Reading a minibinder's interface with SepF

A phenylalanine near the end of a helix offers a broad, nonpolar ring to any binder that approaches this site. It belongs to the cell division protein SepF, here from an unclassified Candidatus Margulisiibacteriota bacterium, and we address it with an 89-residue minibinder. All structures and binding outcomes that follow come from a model, and none has been measured.

Target sequence: MMENAKAFFGLDLDITGSKQTTRPVAQISIIEPRSFLEAESIASLLLDRTPVLINLAHIDDHEGNRLLEFLAGSLFAIDGEMVRVSKLIYLTSPSSTAINYVEKSQ

Starting binder: MSIEEKIIELREKLEELLEKAEEELIELVAKPIAVTSLLIFNYQTGKFEKLVNMAYEKAEKAIKEKGLKSKFPKEYKEILKLFEEIVNS

Predicted structure:
């Protein structure tokens, strides 16, 4: 039953061996970085065409600003974009994914 | 002057130009400013050289192609000289 449910829901199974496996629908990664050291992993996600939502709540202001500057340069290199969602939350995406910010009324 | 100091000077000149730029030139200048932070990161760590090279070439091309020379000829020459010095180091 468990294995049938995995197949029914389209979980990643190697069914033929020689076929190129593809990941399912595009993913968005949510990251709460604690230091600039995580810049490398975030850039790798963007190079792999994965949008990243970045929550700066757990990083000091200096490290957070440094990270945002690094990401702005990286996104320029790949024709991506970055949108500020709120004071400490940024959504970044590679060029294959457009960002549409819909302003809510109070 | 070290490469890091040249990158910092490049950023400062781009920031000064941003204060002078009219709307049609603001994005032309703002994107290369972001690239200077990536250049400093690469100089300090040696990481992401491919990404840095892509960003650097796009920034230099954008500066050369978008009419900055006619509007701000002095600043244009200074900025391009710094880009060339950073690359050739």

That ring is the target's F76. It shares a helix with E69, F70, A72, G73, S74 and A77, followed by D79 in a loop, while another target helix supplies F36, E40 and A43. The binder meets them mainly with its second and third helices and the loop between. Each candidate carries one mutation and is compared with the reference, the best design so far.

Does the binder bind the target better with K31R?

Prediction: No, about the same. In the binder's second helix, K31 lies against the target's F76, and arginine does likewise. Both have a long stem ending in a positive charge, so the ring probably finds them similar. Lysine stays.

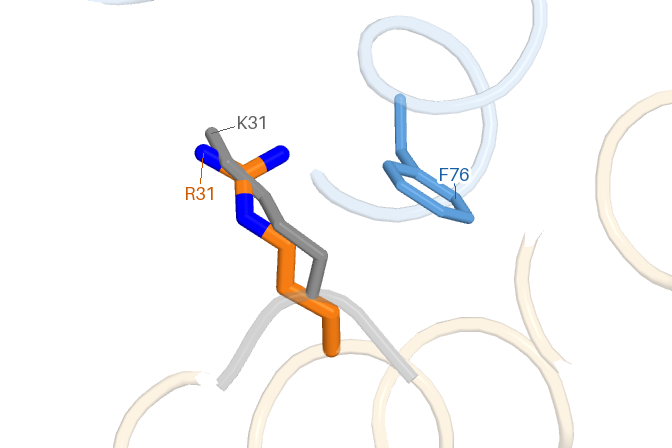
K31R beside the target's F76, with the old side chain gray, the new one orange and target residues blue. The close-ups each come from a single predicted structure, whose polar contacts are dashed; the discussion ignores those that don't recur across predictions.

Rate I40M: helps, hurts, or neutral?

Prediction: Helps. Neither isoleucine nor methionine makes lasting contact with the target from this spot in the second helix, so the contacts do not explain the gain. I40M is carried into the reference.

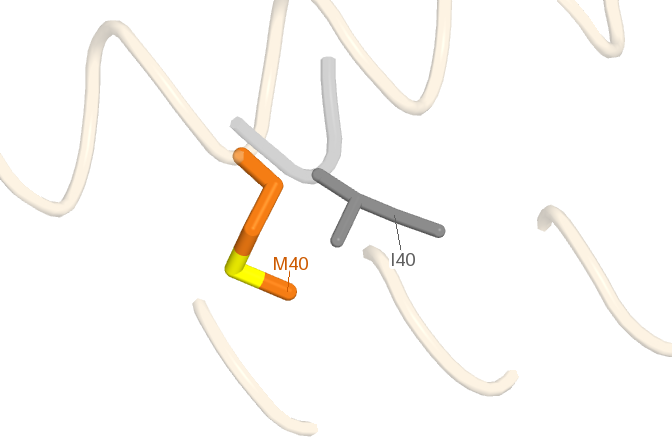
I40M, with no target residue near enough to draw.

Following L51K, how does the binder compare with the reference?

Prediction: It binds far worse. L51, in the third helix, rests on the target's S74 and A77, and with lysine the model finds no convincing bound arrangement. A likely reason is the cost of burying a charge against small, uncharged residues. We keep leucine.

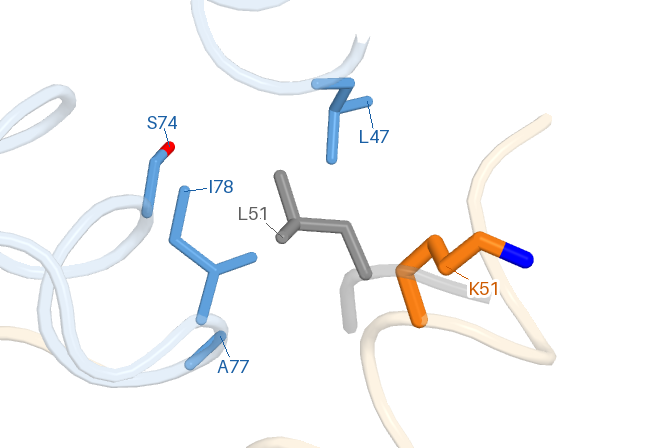
L51K laid onto the earlier design's pose, near the target's L47, S74, A77 and I78.

Does F48Y improve binding?

Prediction: No, it makes it worse. From the binder's loop, F48 presses on the target's E40, A43 and L47. Tyrosine adds a hydrogen bond to the E40 backbone and touches S44, but leaves A43. Accommodating the hydroxyl may shift the ring at a cost the new bond cannot repay. The mutation is dropped.

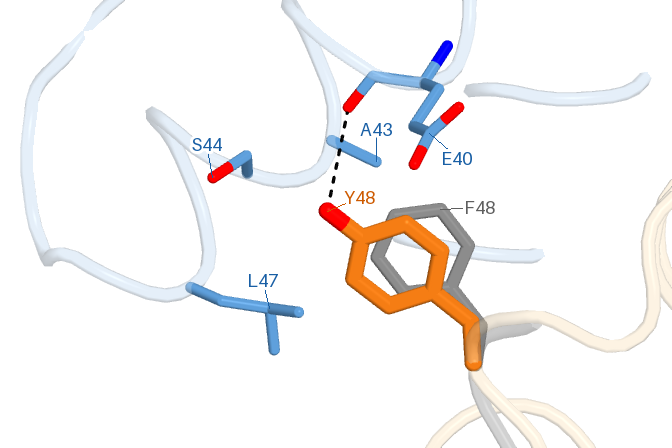
F48Y with the target's E40, A43, S44 and L47.

Does F48S help, hurt, or make no difference?

Prediction: Hurts. Serine gives up the ring's contacts with the target's E40, A43 and L47 and only grazes F70, although the binder's F41 now reaches E40. Together with tyrosine, this suggests that the position favors a large, wholly nonpolar side chain. F48 remains.

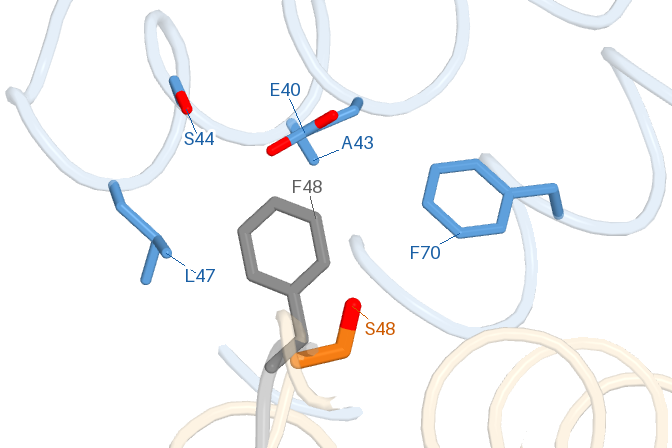
F48S among the target's E40, A43, S44, L47 and F70.

With L38Y, how does the binder compare?

Prediction: It binds far worse than the reference. L38, in the second helix, sits against the target's F70, and the tyrosine version cannot be placed on the target with confidence. A rigid ring may be too bulky where the helices approach each other. Leucine is retained.

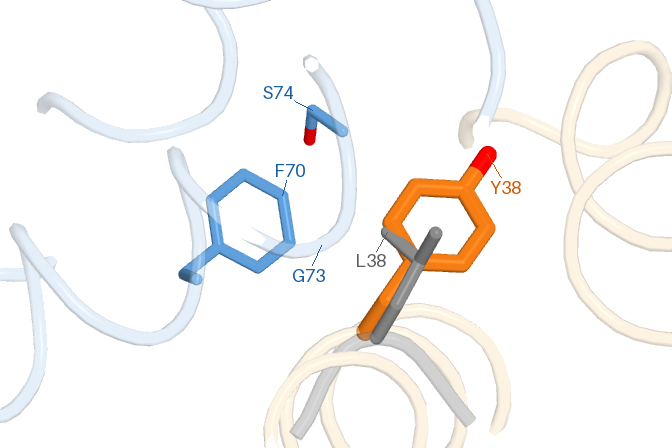
L38Y near the target's F70, G73 and S74.

Is binding better with P32L?

Prediction: Yes, far better. P32, in the second helix, has no sustained target contact, whereas leucine reaches the target's F76. The binder's A59 also meets that ring, while F48 loses the target's A43 and L47, and L51 loses S74. Leucine brings a nonpolar surface and restores the backbone hydrogen-bond donor that proline lacks. Both fuller coverage of F76 and a steadier helix could contribute, and this candidate cannot separate them. P32L joins I40M in the reference.

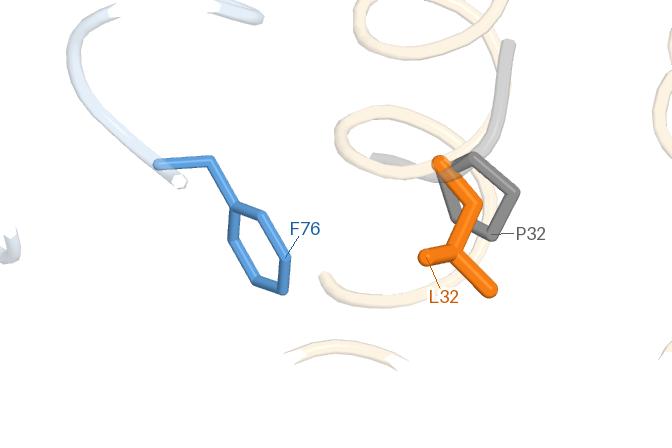
P32L beside the target's F76.

Rate F41A: helps, hurts, or neutral?

Prediction: Helps. F41, in the second helix, touches the target's F36 and F70, and alanine still touches both. Meanwhile the binder's F48 picks up the target's A39 and A43, and the binder's K50 reaches L47. Removing a ring from this aromatic cluster perhaps lets the neighboring loop settle more snugly. The reference now carries P32L+I40M+F41A.

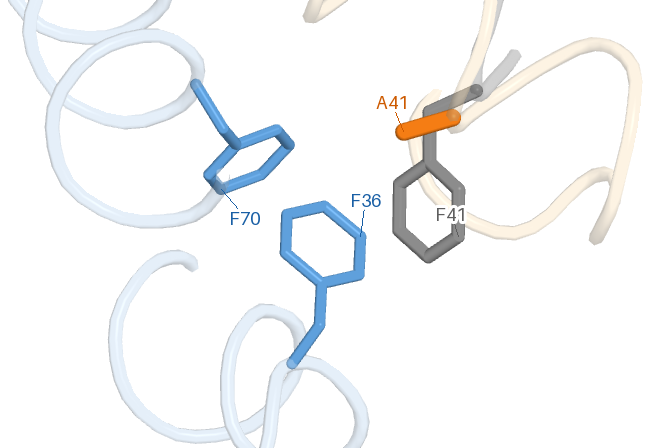
F41A with the target's F36 and F70.

Following L38I, how does the binder compare with the reference?

Prediction: It binds comparably. Isoleucine keeps leucine's contact with the target's F70 and adds G73 and S74. The binder's L51 gains F70 and its M54 gains L47, but L32 leaves F76, V35 leaves G73, and S37 loses its hydrogen bond to E69. These changes seem to offset one another, and the reference stands.

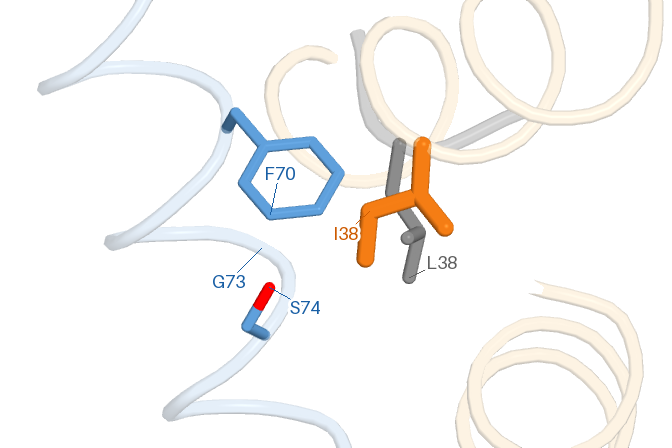
L38I against the target's F70, G73 and S74.

Does the binder bind better with L38N?

Prediction: No, about the same. Asparagine touches the target's F70 and G73 and forms hydrogen bonds to S74 and the backbone of F70 and S74. The binder's S37 loses its bond to E69, and M54 replaces K50 and L51 against the target's L47. Leucine, isoleucine and asparagine are similar in size and tyrosine is larger, so size may matter more than polarity here, provided polar atoms find partners. L38 stays.

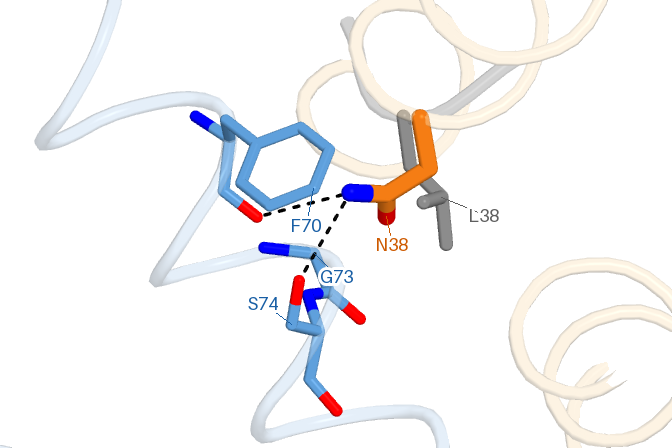
L38N facing the target's F70, G73 and S74.

Is A34S helpful, harmful, or neutral?

Prediction: Neutral. A34, in the second helix, meets the target's A72, and so does serine. The added hydroxyl finds no hydrogen-bond partner on the target and appears to change little. Alanine is kept.

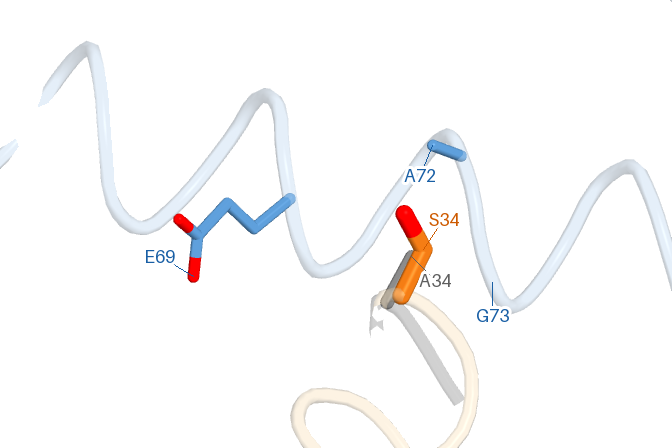
A34S near the target's E69, A72 and G73.

How does the binder with K58R compare with the reference?

Prediction: It binds comparably. In the third helix, K58 lies along the target's F76, A77 and D79, forming a salt bridge with D79. Arginine preserves all this and adds a hydrogen bond to the F76 backbone. Either long, positive side chain apparently serves, and we keep lysine.

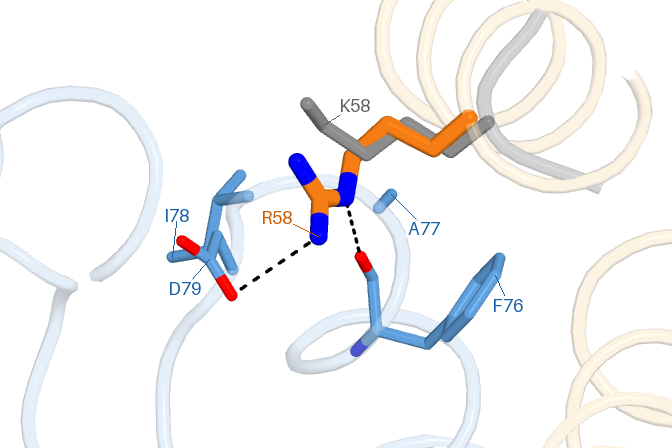
K58R with the target's F76, A77, I78 and D79.

Does K47H strengthen binding?

Prediction: No, it is about the same. The binder's K47, in the loop, leans on the target's E40 and forms a salt bridge with it. Histidine holds the contact with a hydrogen bond instead, suggesting that a full positive charge is dispensable here. The reference is unchanged.

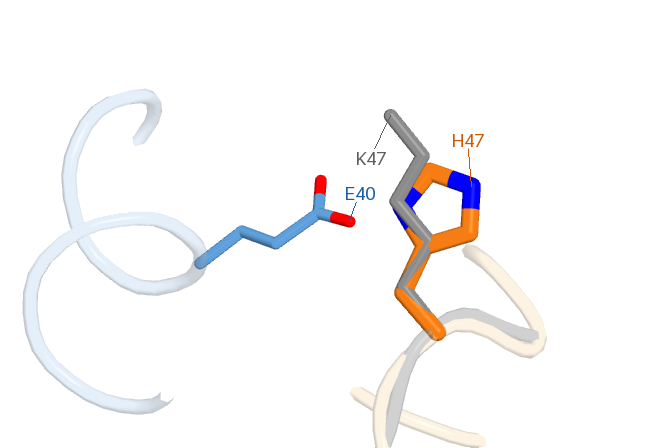
K47H beside the target's E40.

Rate I33R: helps, hurts, or neutral?

Prediction: Neutral. I33, in the second helix, only brushes the target's E69, and arginine does no more. Opposite charges might seem a natural pair, but no salt bridge appears. Isoleucine stays.

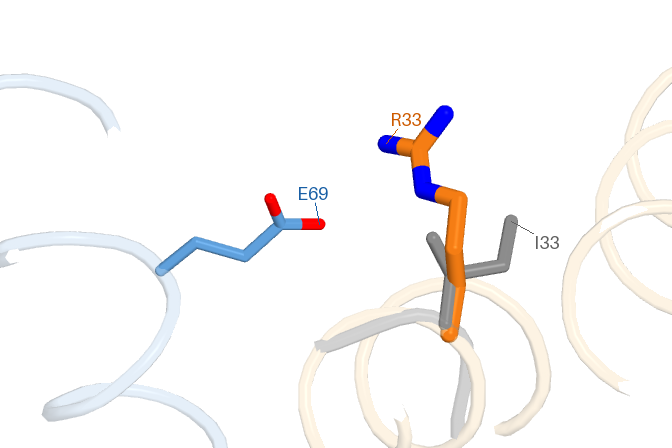
I33R near the target's E69.

Following A34L, how does the binder compare?

Prediction: It binds about as well as the reference. Leucine keeps alanine's contact with the target's A72 and extends to E69, while the binder's L38 gains G73. With alanine, serine and leucine faring alike, position 34 seems roomy and undemanding. The mutation is not carried forward.

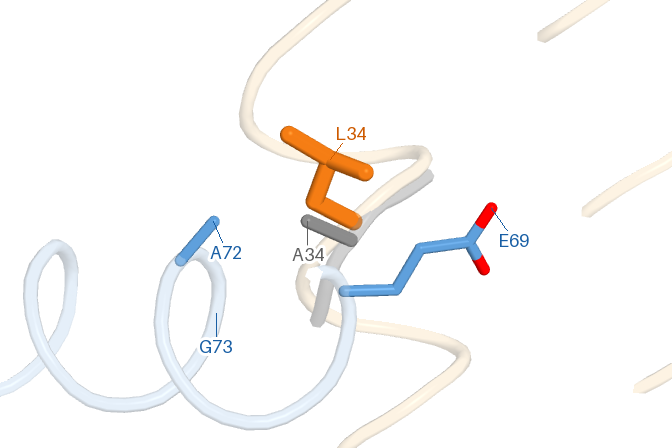
A34L with the target's E69, A72 and G73.

Does the binder bind the target better with K58Y?

Prediction: No, far worse. Lysine spans the target's F76 and A77 and pairs with D79, but with tyrosine no reliable complex emerges. Since arginine is tolerated, the likely trouble is the lost positive charge, the stiff ring, or both. K58 remains.

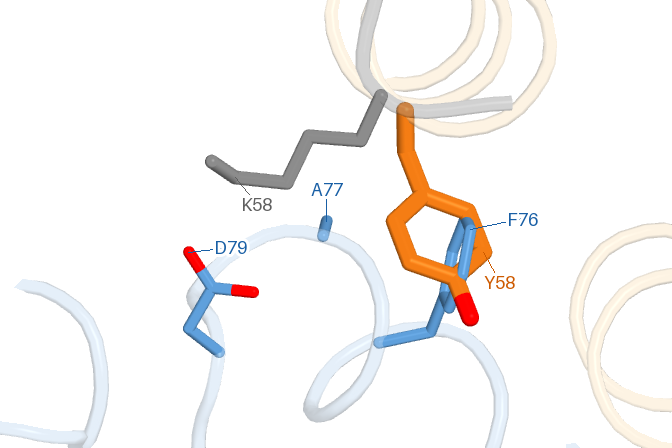
K58Y laid onto the earlier design's pose, near the target's F76, A77 and D79.

The best design overall is P32L+I40M+F41A. It is predicted to bind far better than the starting binder, with a confidently modelled interface.

Final binder: MSIEEKIIELREKLEELLEKAEEELIELVAKLIAVTSLLMANYQTGKFEKLVNMAYEKAEKAIKEKGLKSKFPKEYKEILKLFEEIVNS

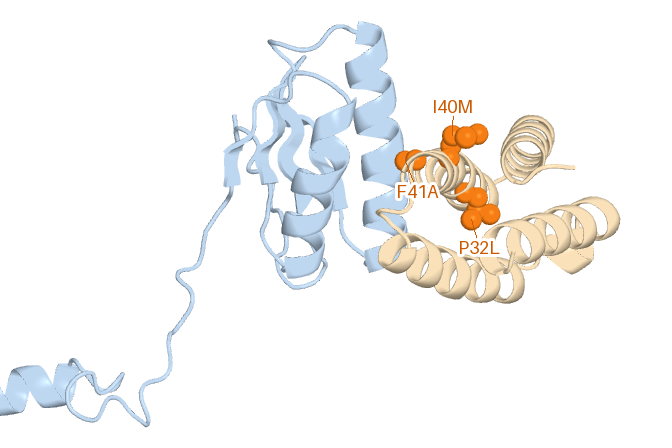
The final complex, with the target pale blue, the binder pale orange and side chains that differ from the start as orange spheres.

What, then, does this target want? The predictions favor generous nonpolar coverage of its F76, supplied by the binder's L28, L32, V35 and A59 and the stems of K31 and K58, with leucine clearly preferred to proline at 32. They favor leucine at binder position 51 and phenylalanine at 48, a medium-sized side chain at 38 against the target's F70, and alanine over phenylalanine at 41. Methionine at 40 is also favored, without direct contact.

Among the polar contacts, the predictions favor a long, positive side chain at binder position 58 for the target's D79, and accept lysine or histidine at 47 for E40. The binder's R11 and S37 engage the target's E69, though neither is varied here. Positions 31, 33 and 34 tolerate the mutations tried. The choices to avoid are lysine at 51, tyrosine at 38 or 58, and tyrosine or serine at 48.